# Designing an antibody against a STAS domain protein

The starting design is an antibody Fv, made of VH and VL chains, set against a STAS domain-containing protein from Gammaproteobacteria. All structures and binding outcomes here come from computer prediction, not experiment.

Target, possibly one domain of the full protein: MQAELRQSAPGAWQVIGSVTLQTATELLELPGPAAGNGELHIDWSRVEVVDSAAVALMIEWLRQARQADVRLRFSGLSAPLRNLLQVFDLDAPLAGVLA

Starting design: VH: EVKLEESGGGLVQPGGSMKLSCAASGFTFSDVSMDWVRQSPEKGLEWVAEIRTKKYKYAIHYAESVKGRFTVSRDDSKSSVYLQMNSLRAEDTGIYYCSGAGFAYWGQGTLVTVSA VL: QVVLTQSPGIMSASPGEKVTITCSASSSVNNMYWFQQKPGTSPKLWIYSTSFLASGVPARFRGSGSGTSYSLTISRMEAEDAATYYCQQDRGYPITFGGGTKLEIK

Structure prediction before any mutation:
């Protein structure tokens, strides 16, 4: 199963499929450009499988967004992905970027 | 300026075939997934097909109502997307739009009329 | 497949009036998208990711909602807002649109 990004609107994207150690490197580049208001939204609701690479990808995308002065938000996280954030003690630090 | 221009519509008999084209400009076509959407008074807006980029191996999805009868394709060298429509039915009548970048870009539409 | 039911089908509003158009999904979706269409033209993306205005959309428009219930609100109706509005979801395939709401100016 592959991982991919689908654009749903200017500055809005869906992650689809499996985001795992085997697939996440295909998605390392933050999708863009951001919307005209500087917002970039990534919807995880179509992701079927995650492992710790998904958390690493979220953090890397947040790093890239900060460097580009882009306001990045995530939505649609599954319970497994939210649990992974909790295991890494990232649930509270990332609460402001979760929708 | 982003521009999508559909062509190839017209009148066709039930059971017939027709190929629509959509020429794109004003953006890097090869980086953008493309869709076909049709509109009729009876069904409103109806998504028809999606074709992804080369990065995603040109993955294709169809609405159930057209699967097996319609084929979407793209030619990145010509910045064009196509819809081959076979075994046309009266309910396929409508305005066909080419759309891209998650329905951010729309052409003007081309009318397809399927009537005996 | 997710069926989107818009309400009302047709409505009229006077200039300055608050307008609310609703979109109900047959099962939960993560985001809603809205399109404006005027006669003789193609649809235009109006609101994306539930609450974000597309480029050029007046600030009087607002999108909101979650789960199965979403709305488009115009705080003060203007004559130029008369159009048909469609909601759309992309939770999964097939991608589906609502049946539309025709908004007329009185």

Numbering is sequential along each chain. Antibody residues carry a VH or VL label, and unlabelled residues belong to the target.

The Fv sits on a set of strands and their adjoining loops. VH E50 and VL D90 form salt bridges with R6, while VH R52 pairs with E4 and VH Y56 lies against E4 and L5. VL Y33, VL D90, VL S49 and VL N30 hydrogen-bond to S8, Q14, H41 and D43, respectively. VL L45 and VL Y48 cover A9, and VH A104 rests on the loop residue P10.

## 1. What does VL Y48D do?

Prediction: The modelled interaction gets much weaker. This framework tyrosine packs against A9 and A12, and with aspartate the model finds no reliable binding pose. A short, charged side chain is probably a poor cover for these nonpolar alanines. The starting design is kept.

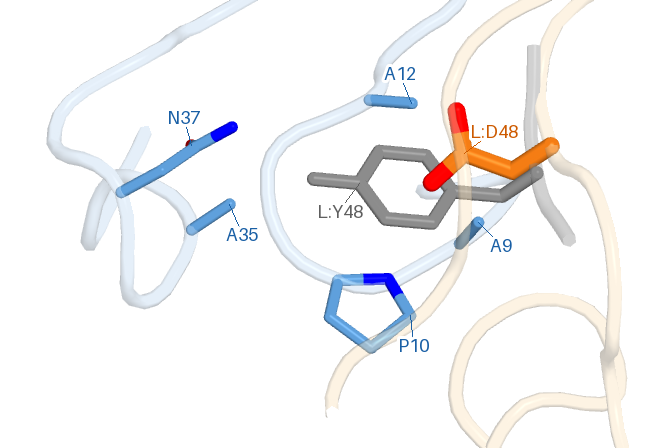
VL Y48D near target A9, P10 and A12, with the old side chain gray, the new one orange and target residues blue. In every panel, a dashed line is a polar contact in that particular model; a bond that most other predictions lack is treated as absent in the text.

## 2. How does VL G92R fare?

Prediction: Predicted affinity decreases. The CDR-L3 glycine only grazes R46, and arginine finds no lasting partner, while VL N30 trades its hydrogen bond to D43 for the S45 backbone. Added bulk or positive charge near R46 may be responsible. The glycine stays.

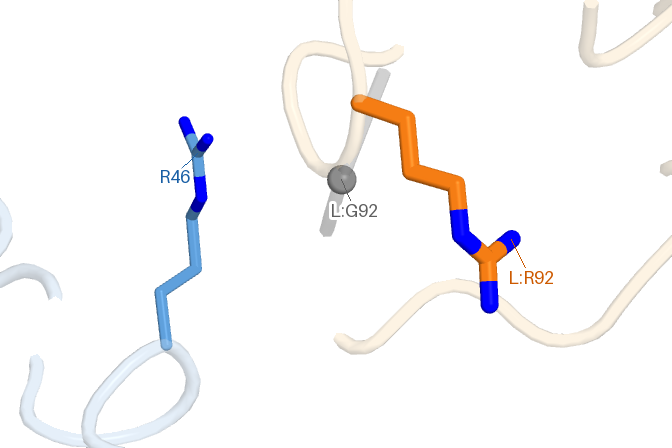
VL G92R beside target R46.

## 3. What happens with VH Y56F and VL Y33Q/D90W?

Prediction: The mutant falls far behind in the prediction. The original residues hydrogen-bond to the L5 backbone, S8 and Q14, and VL D90 also pairs with R6. The replacements remove a hydroxyl, an aromatic ring and a negative charge. With no trustworthy pose, their effects cannot be separated, and none is kept.

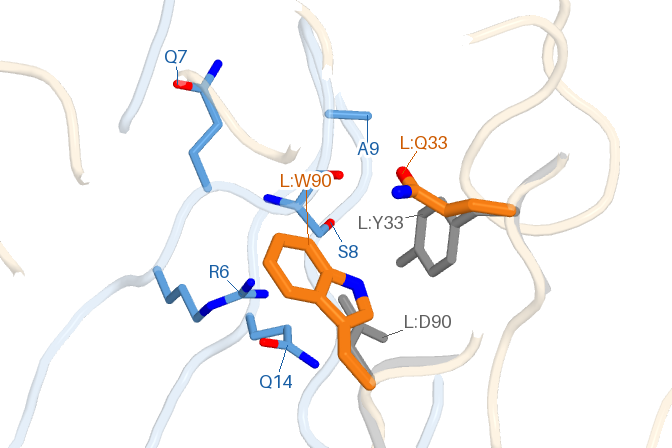
VL Y33Q/D90W laid onto the earlier design's pose, near target R6, S8 and Q14.

## 4. And with VL Y33D/D90E/Y93F?

Prediction: This set is predicted to be strongly deleterious and is dropped. It removes the ring lying on S8, lengthens the acid paired with R6, and takes the hydroxyl from a tyrosine that brushes R6 and R46. Although the last two replacements are conservative, the mutant has no dependable pose, and the cause cannot be narrowed down.

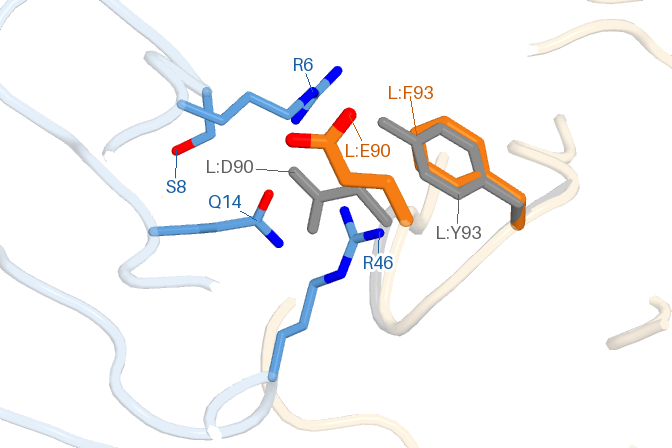
VL D90E/Y93F laid onto the earlier design's pose, near target R6, Q14 and R46.

## 5. What is the effect of VH A104G?

Prediction: Predicted affinity increases greatly. The CDR-H3 alanine packs against P10, whereas glycine scarcely reaches it and the neighbouring VH Y105 takes over the contact. Losing the methyl group may give the loop the room or flexibility to bring that ring onto proline, a favorable partner for aromatics.

Some contacts go, including VH R52 packing on R6 and VH Y56 packing on L5. This mutant becomes the best design so far.

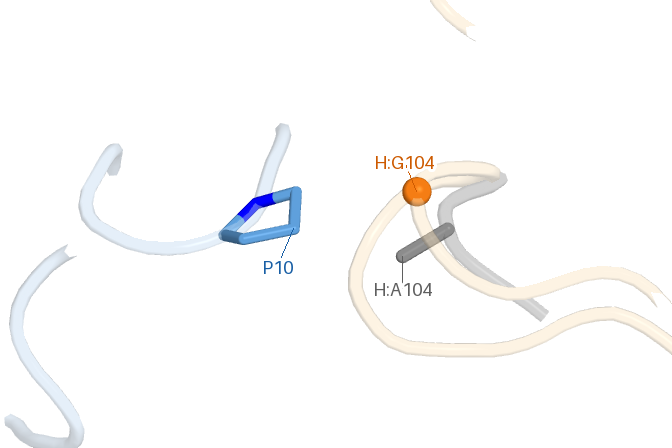
VH A104G beside target P10.

## 6. How does VH Y56K compare?

Prediction: It is predicted to weaken binding. The CDR-H2 tyrosine packs against E4 and hydrogen-bonds to the L5 backbone. Lysine makes a salt bridge with E4 instead, and VH R52 also loses its bond to the L5 backbone. An exposed charge pair apparently cannot make up for the ring and these backbone bonds, so tyrosine remains.

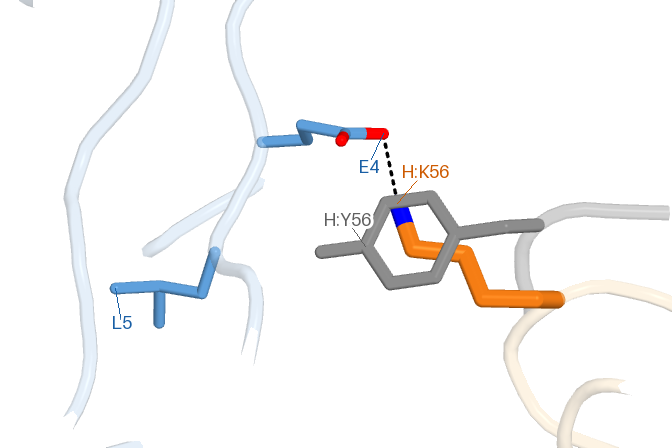
VH Y56K with target E4 and L5.

## 7. What does VH Y105S change?

Prediction: The modelled interaction gets weaker. Tyrosine lies against P10, while the much smaller serine makes no persistent contact with the target. This supports the idea that covering the proline helps, and the tyrosine is retained.

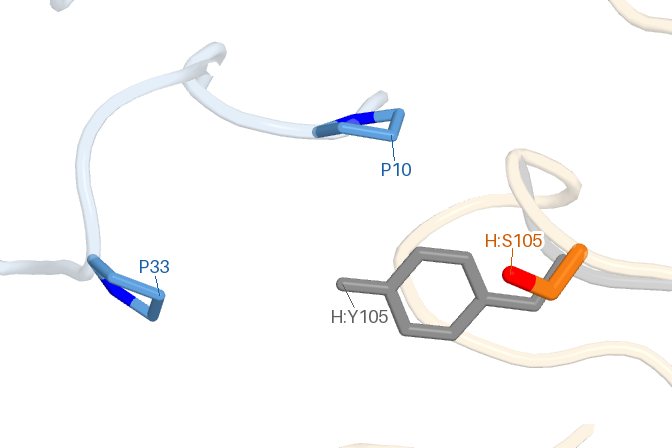
VH Y105S near target P10 and P33.

## 8. What follows from VH E50I?

Prediction: The replacement is predicted to be deleterious. The CDR-H2 glutamate forms a salt bridge with R6, and isoleucine does not engage the target. VL Y93 now packs against R6, but that seems a poor substitute for the opposite charge. Glutamate stays.

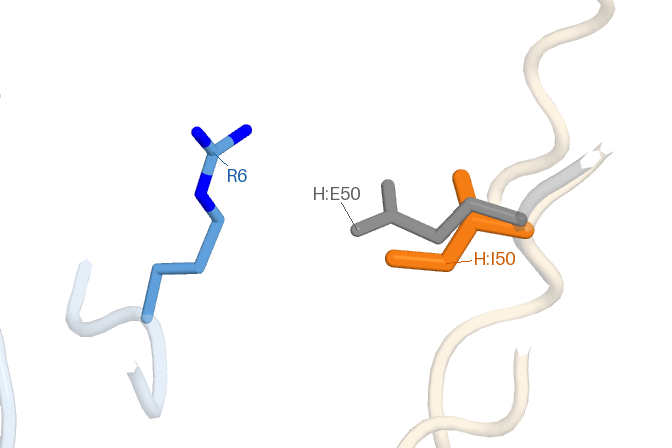
VH E50I beside target R6.

## 9. What about VH R52F with VL M32V/D90Q?

Prediction: The combination is predicted to be roughly neutral. VH F52 packs against R6, giving up arginine's bonds to E4 and the L5 backbone. VL Q90 replaces the salt bridge to R6 with a hydrogen bond and also reaches S8. VL position 32 has no regular target contact either way. Gains and losses may cancel, and the best design so far is unchanged.

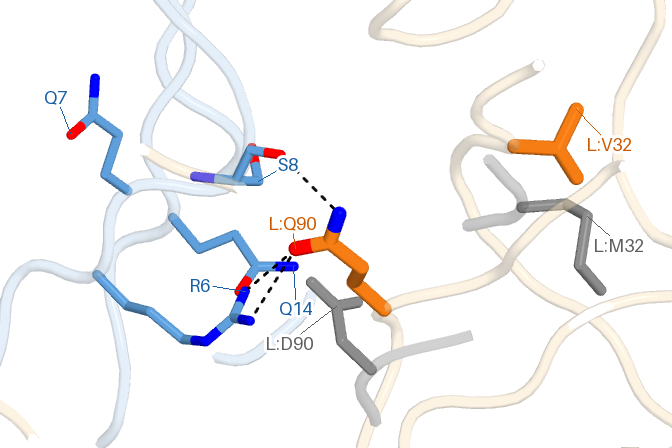
VL M32V/D90Q near target R6, S8 and Q14.

## 10. How does VH G102H turn out?

Prediction: It comes out behind in the prediction. The CDR-H3 glycine lightly touches Q7, S8 and A9. Histidine packs against Q7 and S8, but VH R52 loses its salt bridge with E4 and VL N30 leaves S45. The larger side chain may nudge the Fv out of position, and it is not adopted.

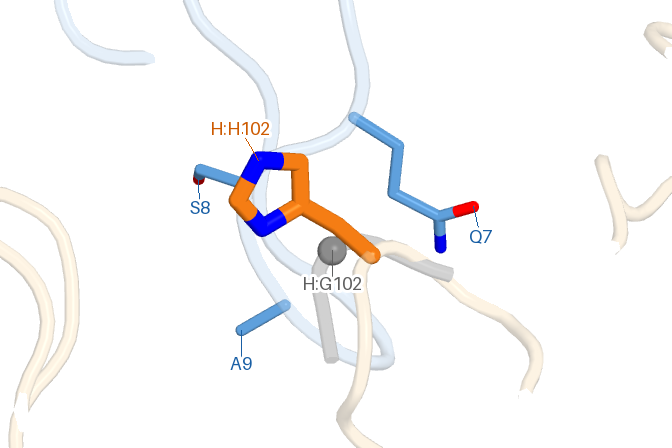
VH G102H with target Q7, S8 and A9.

## 11. What is the result of VL D90Y?

Prediction: Predicted affinity decreases. Tyrosine packs against R6 and keeps this position's backbone hydrogen bond to R46, but loses aspartate's salt bridge with R6 and hydrogen bond to Q14. Since glutamine was tolerated within mutant 9, compact hydrogen bonding may matter more here than charge alone. Aspartate is kept.

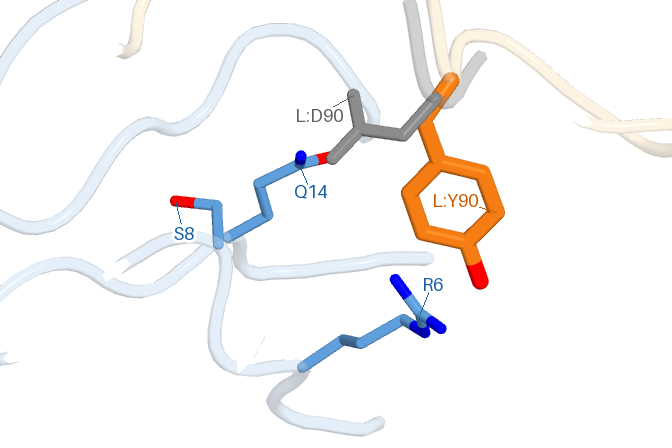
VL D90Y near target R6, S8 and Q14.

## 12. What do VH G104Q and VL Y33F/F52L do together?

Prediction: They are predicted to weaken binding severely, and no credible pose emerges. The replacements add bulk beside P10, remove the hydroxyl from the ring on S8, and take away the ring on H41. Any of these could contribute, and all are discarded.

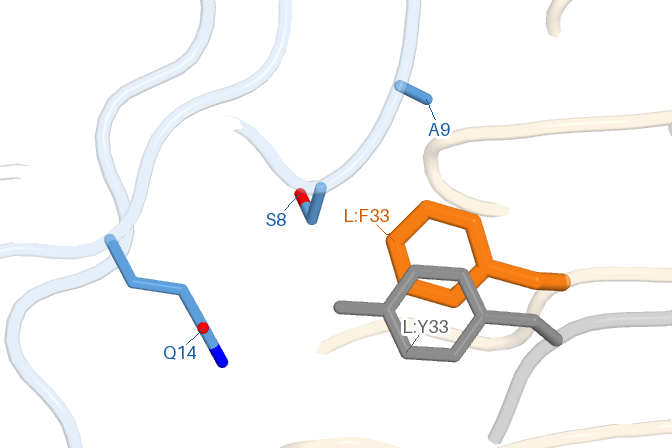
VL Y33F near target S8, A9 and Q14.

## 13. How does VH G104M with VL F52L/G92E perform?

Prediction: The modelled interaction gets far weaker. VH M104 packs against P10 while VH Y105 loses that contact, and both VH R52 and VH Y56 let go of the L5 backbone. VL L52 still meets H41, and VL E92 only skims R46. Crowding at VH position 104 would fit mutant 5, but it is not isolated here. The set is not carried forward.

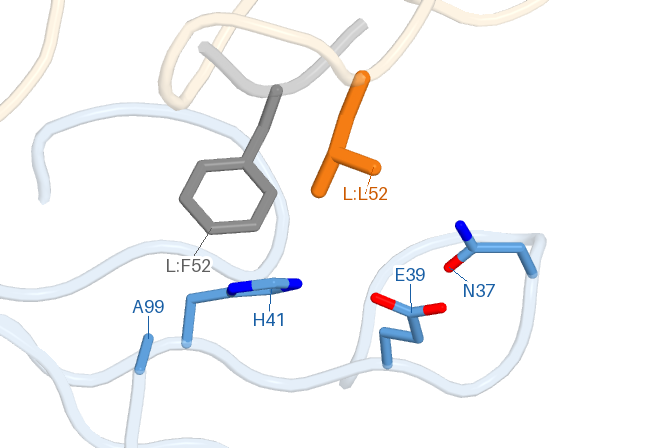
VL F52L near target E39, H41 and A99.

## 14. What comes of VL F52Y/A54M/R91Y?

Prediction: This set is predicted to strengthen binding. In CDR-L2, VL Y52 keeps a ring on H41, and VL M54 reaches P10, which alanine did not. In CDR-L3, VL Y91 packs against R46 and hydrogen-bonds to it through its own backbone, where arginine had only a glancing contact.

More cover on the proline and less positive charge near R46 are both plausible benefits, though no replacement can take sole credit. The mutant becomes the best design so far.

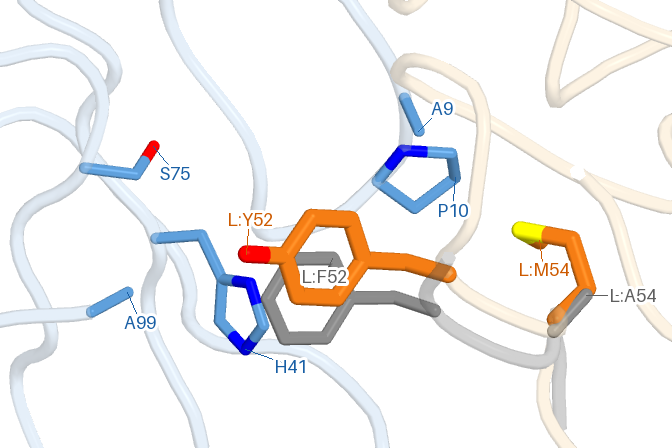
VL F52Y/A54M near target P10 and H41.

## 15. What does VH V32S bring?

Prediction: Predicted affinity is essentially unchanged. The CDR-H1 valine hardly touches Q7, and serine has no stable contact. VL Y48 loses a hydrogen bond to H41 with little apparent cost. The position seems peripheral, and valine stays.

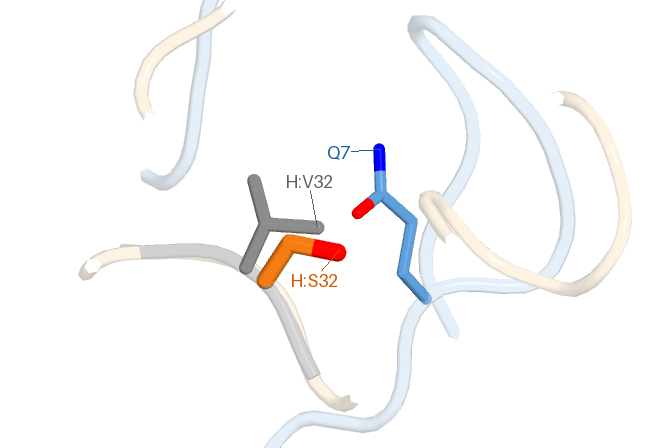
VH V32S near target Q7.

## 16. What happens with VL N30I?

Prediction: It comes out ahead in the prediction and is kept. By now the CDR-L1 asparagine hydrogen-bonds to Q14 and S45 and packs against R46. Isoleucine packs against S45 and R46, while VL Y33 picks up Q14 and VL D90 gains a salt bridge with R46. A nonpolar side chain may fit this loop better while its neighbours supply the polar bonds.

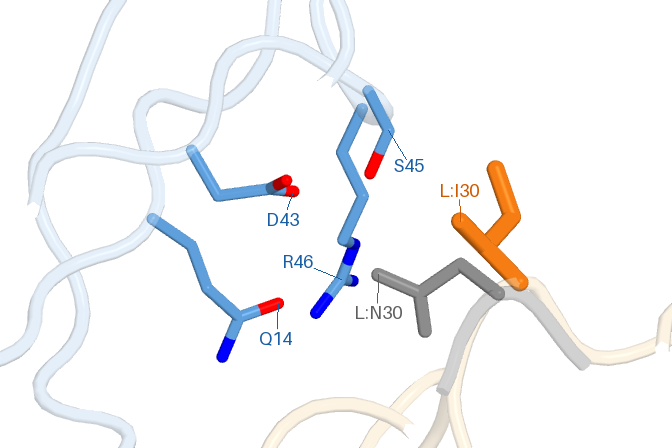
VL N30I with target Q14, S45 and R46.

## What does this target want from a binder?

The best design overall is mutant 16, carrying VH A104G and VL N30I/F52Y/A54M/R91Y. It has a confidently modelled interface and is predicted to bind much more strongly than the starting design.

Final design: VH: EVKLEESGGGLVQPGGSMKLSCAASGFTFSDVSMDWVRQSPEKGLEWVAEIRTKKYKYAIHYAESVKGRFTVSRDDSKSSVYLQMNSLRAEDTGIYYCSGAGFGYWGQGTLVTVSA VL: QVVLTQSPGIMSASPGEKVTITCSASSSVINMYWFQQKPGTSPKLWIYSTSYLMSGVPARFRGSGSGTSYSLTISRMEAEDAATYYCQQDYGYPITFGGGTKLEIK

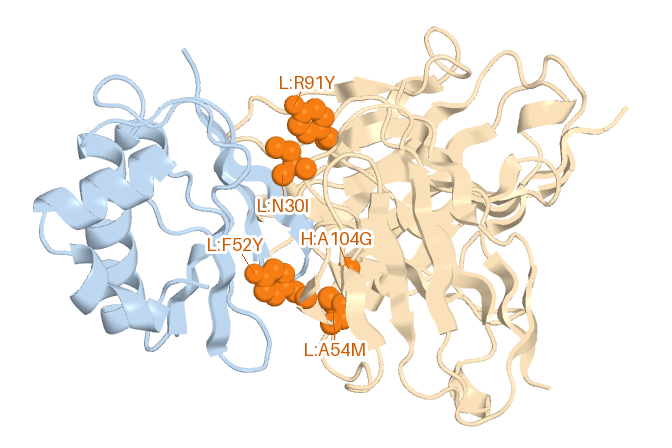
The final complex, with the target pale blue, the binder pale orange and side chains that differ from the start shown as orange spheres.

The predictions favor aromatic and nonpolar cover over A9, P10 and A12. VL Y48 lies on the alanines, and VH Y105 lies on the proline, with glycine at VH position 104 apparently making way. At the S45–R46 loop they favor isoleucine at VL position 30. VL Y52 on H41, VL M54 on P10 and VL Y91 at R46 are supported only as a group.

On the polar surface, they favor an acid at VH position 50 facing R6, tyrosine at VH position 56 along E4 and L5, and a compact hydrogen-bonding residue at VL position 90. VL Y33 bonds to S8 and Q14, and every mutant replacing it falls far behind in the prediction, though always alongside other changes.

The predictions disfavor added bulk at the CDR-H3 glycines, arginine at VL position 92, and trading the tyrosines at VL position 48 or VH positions 56 and 105 for the charged or small residues tried. A new salt bridge or extra packing can still lower predicted affinity when it comes at the expense of existing contacts.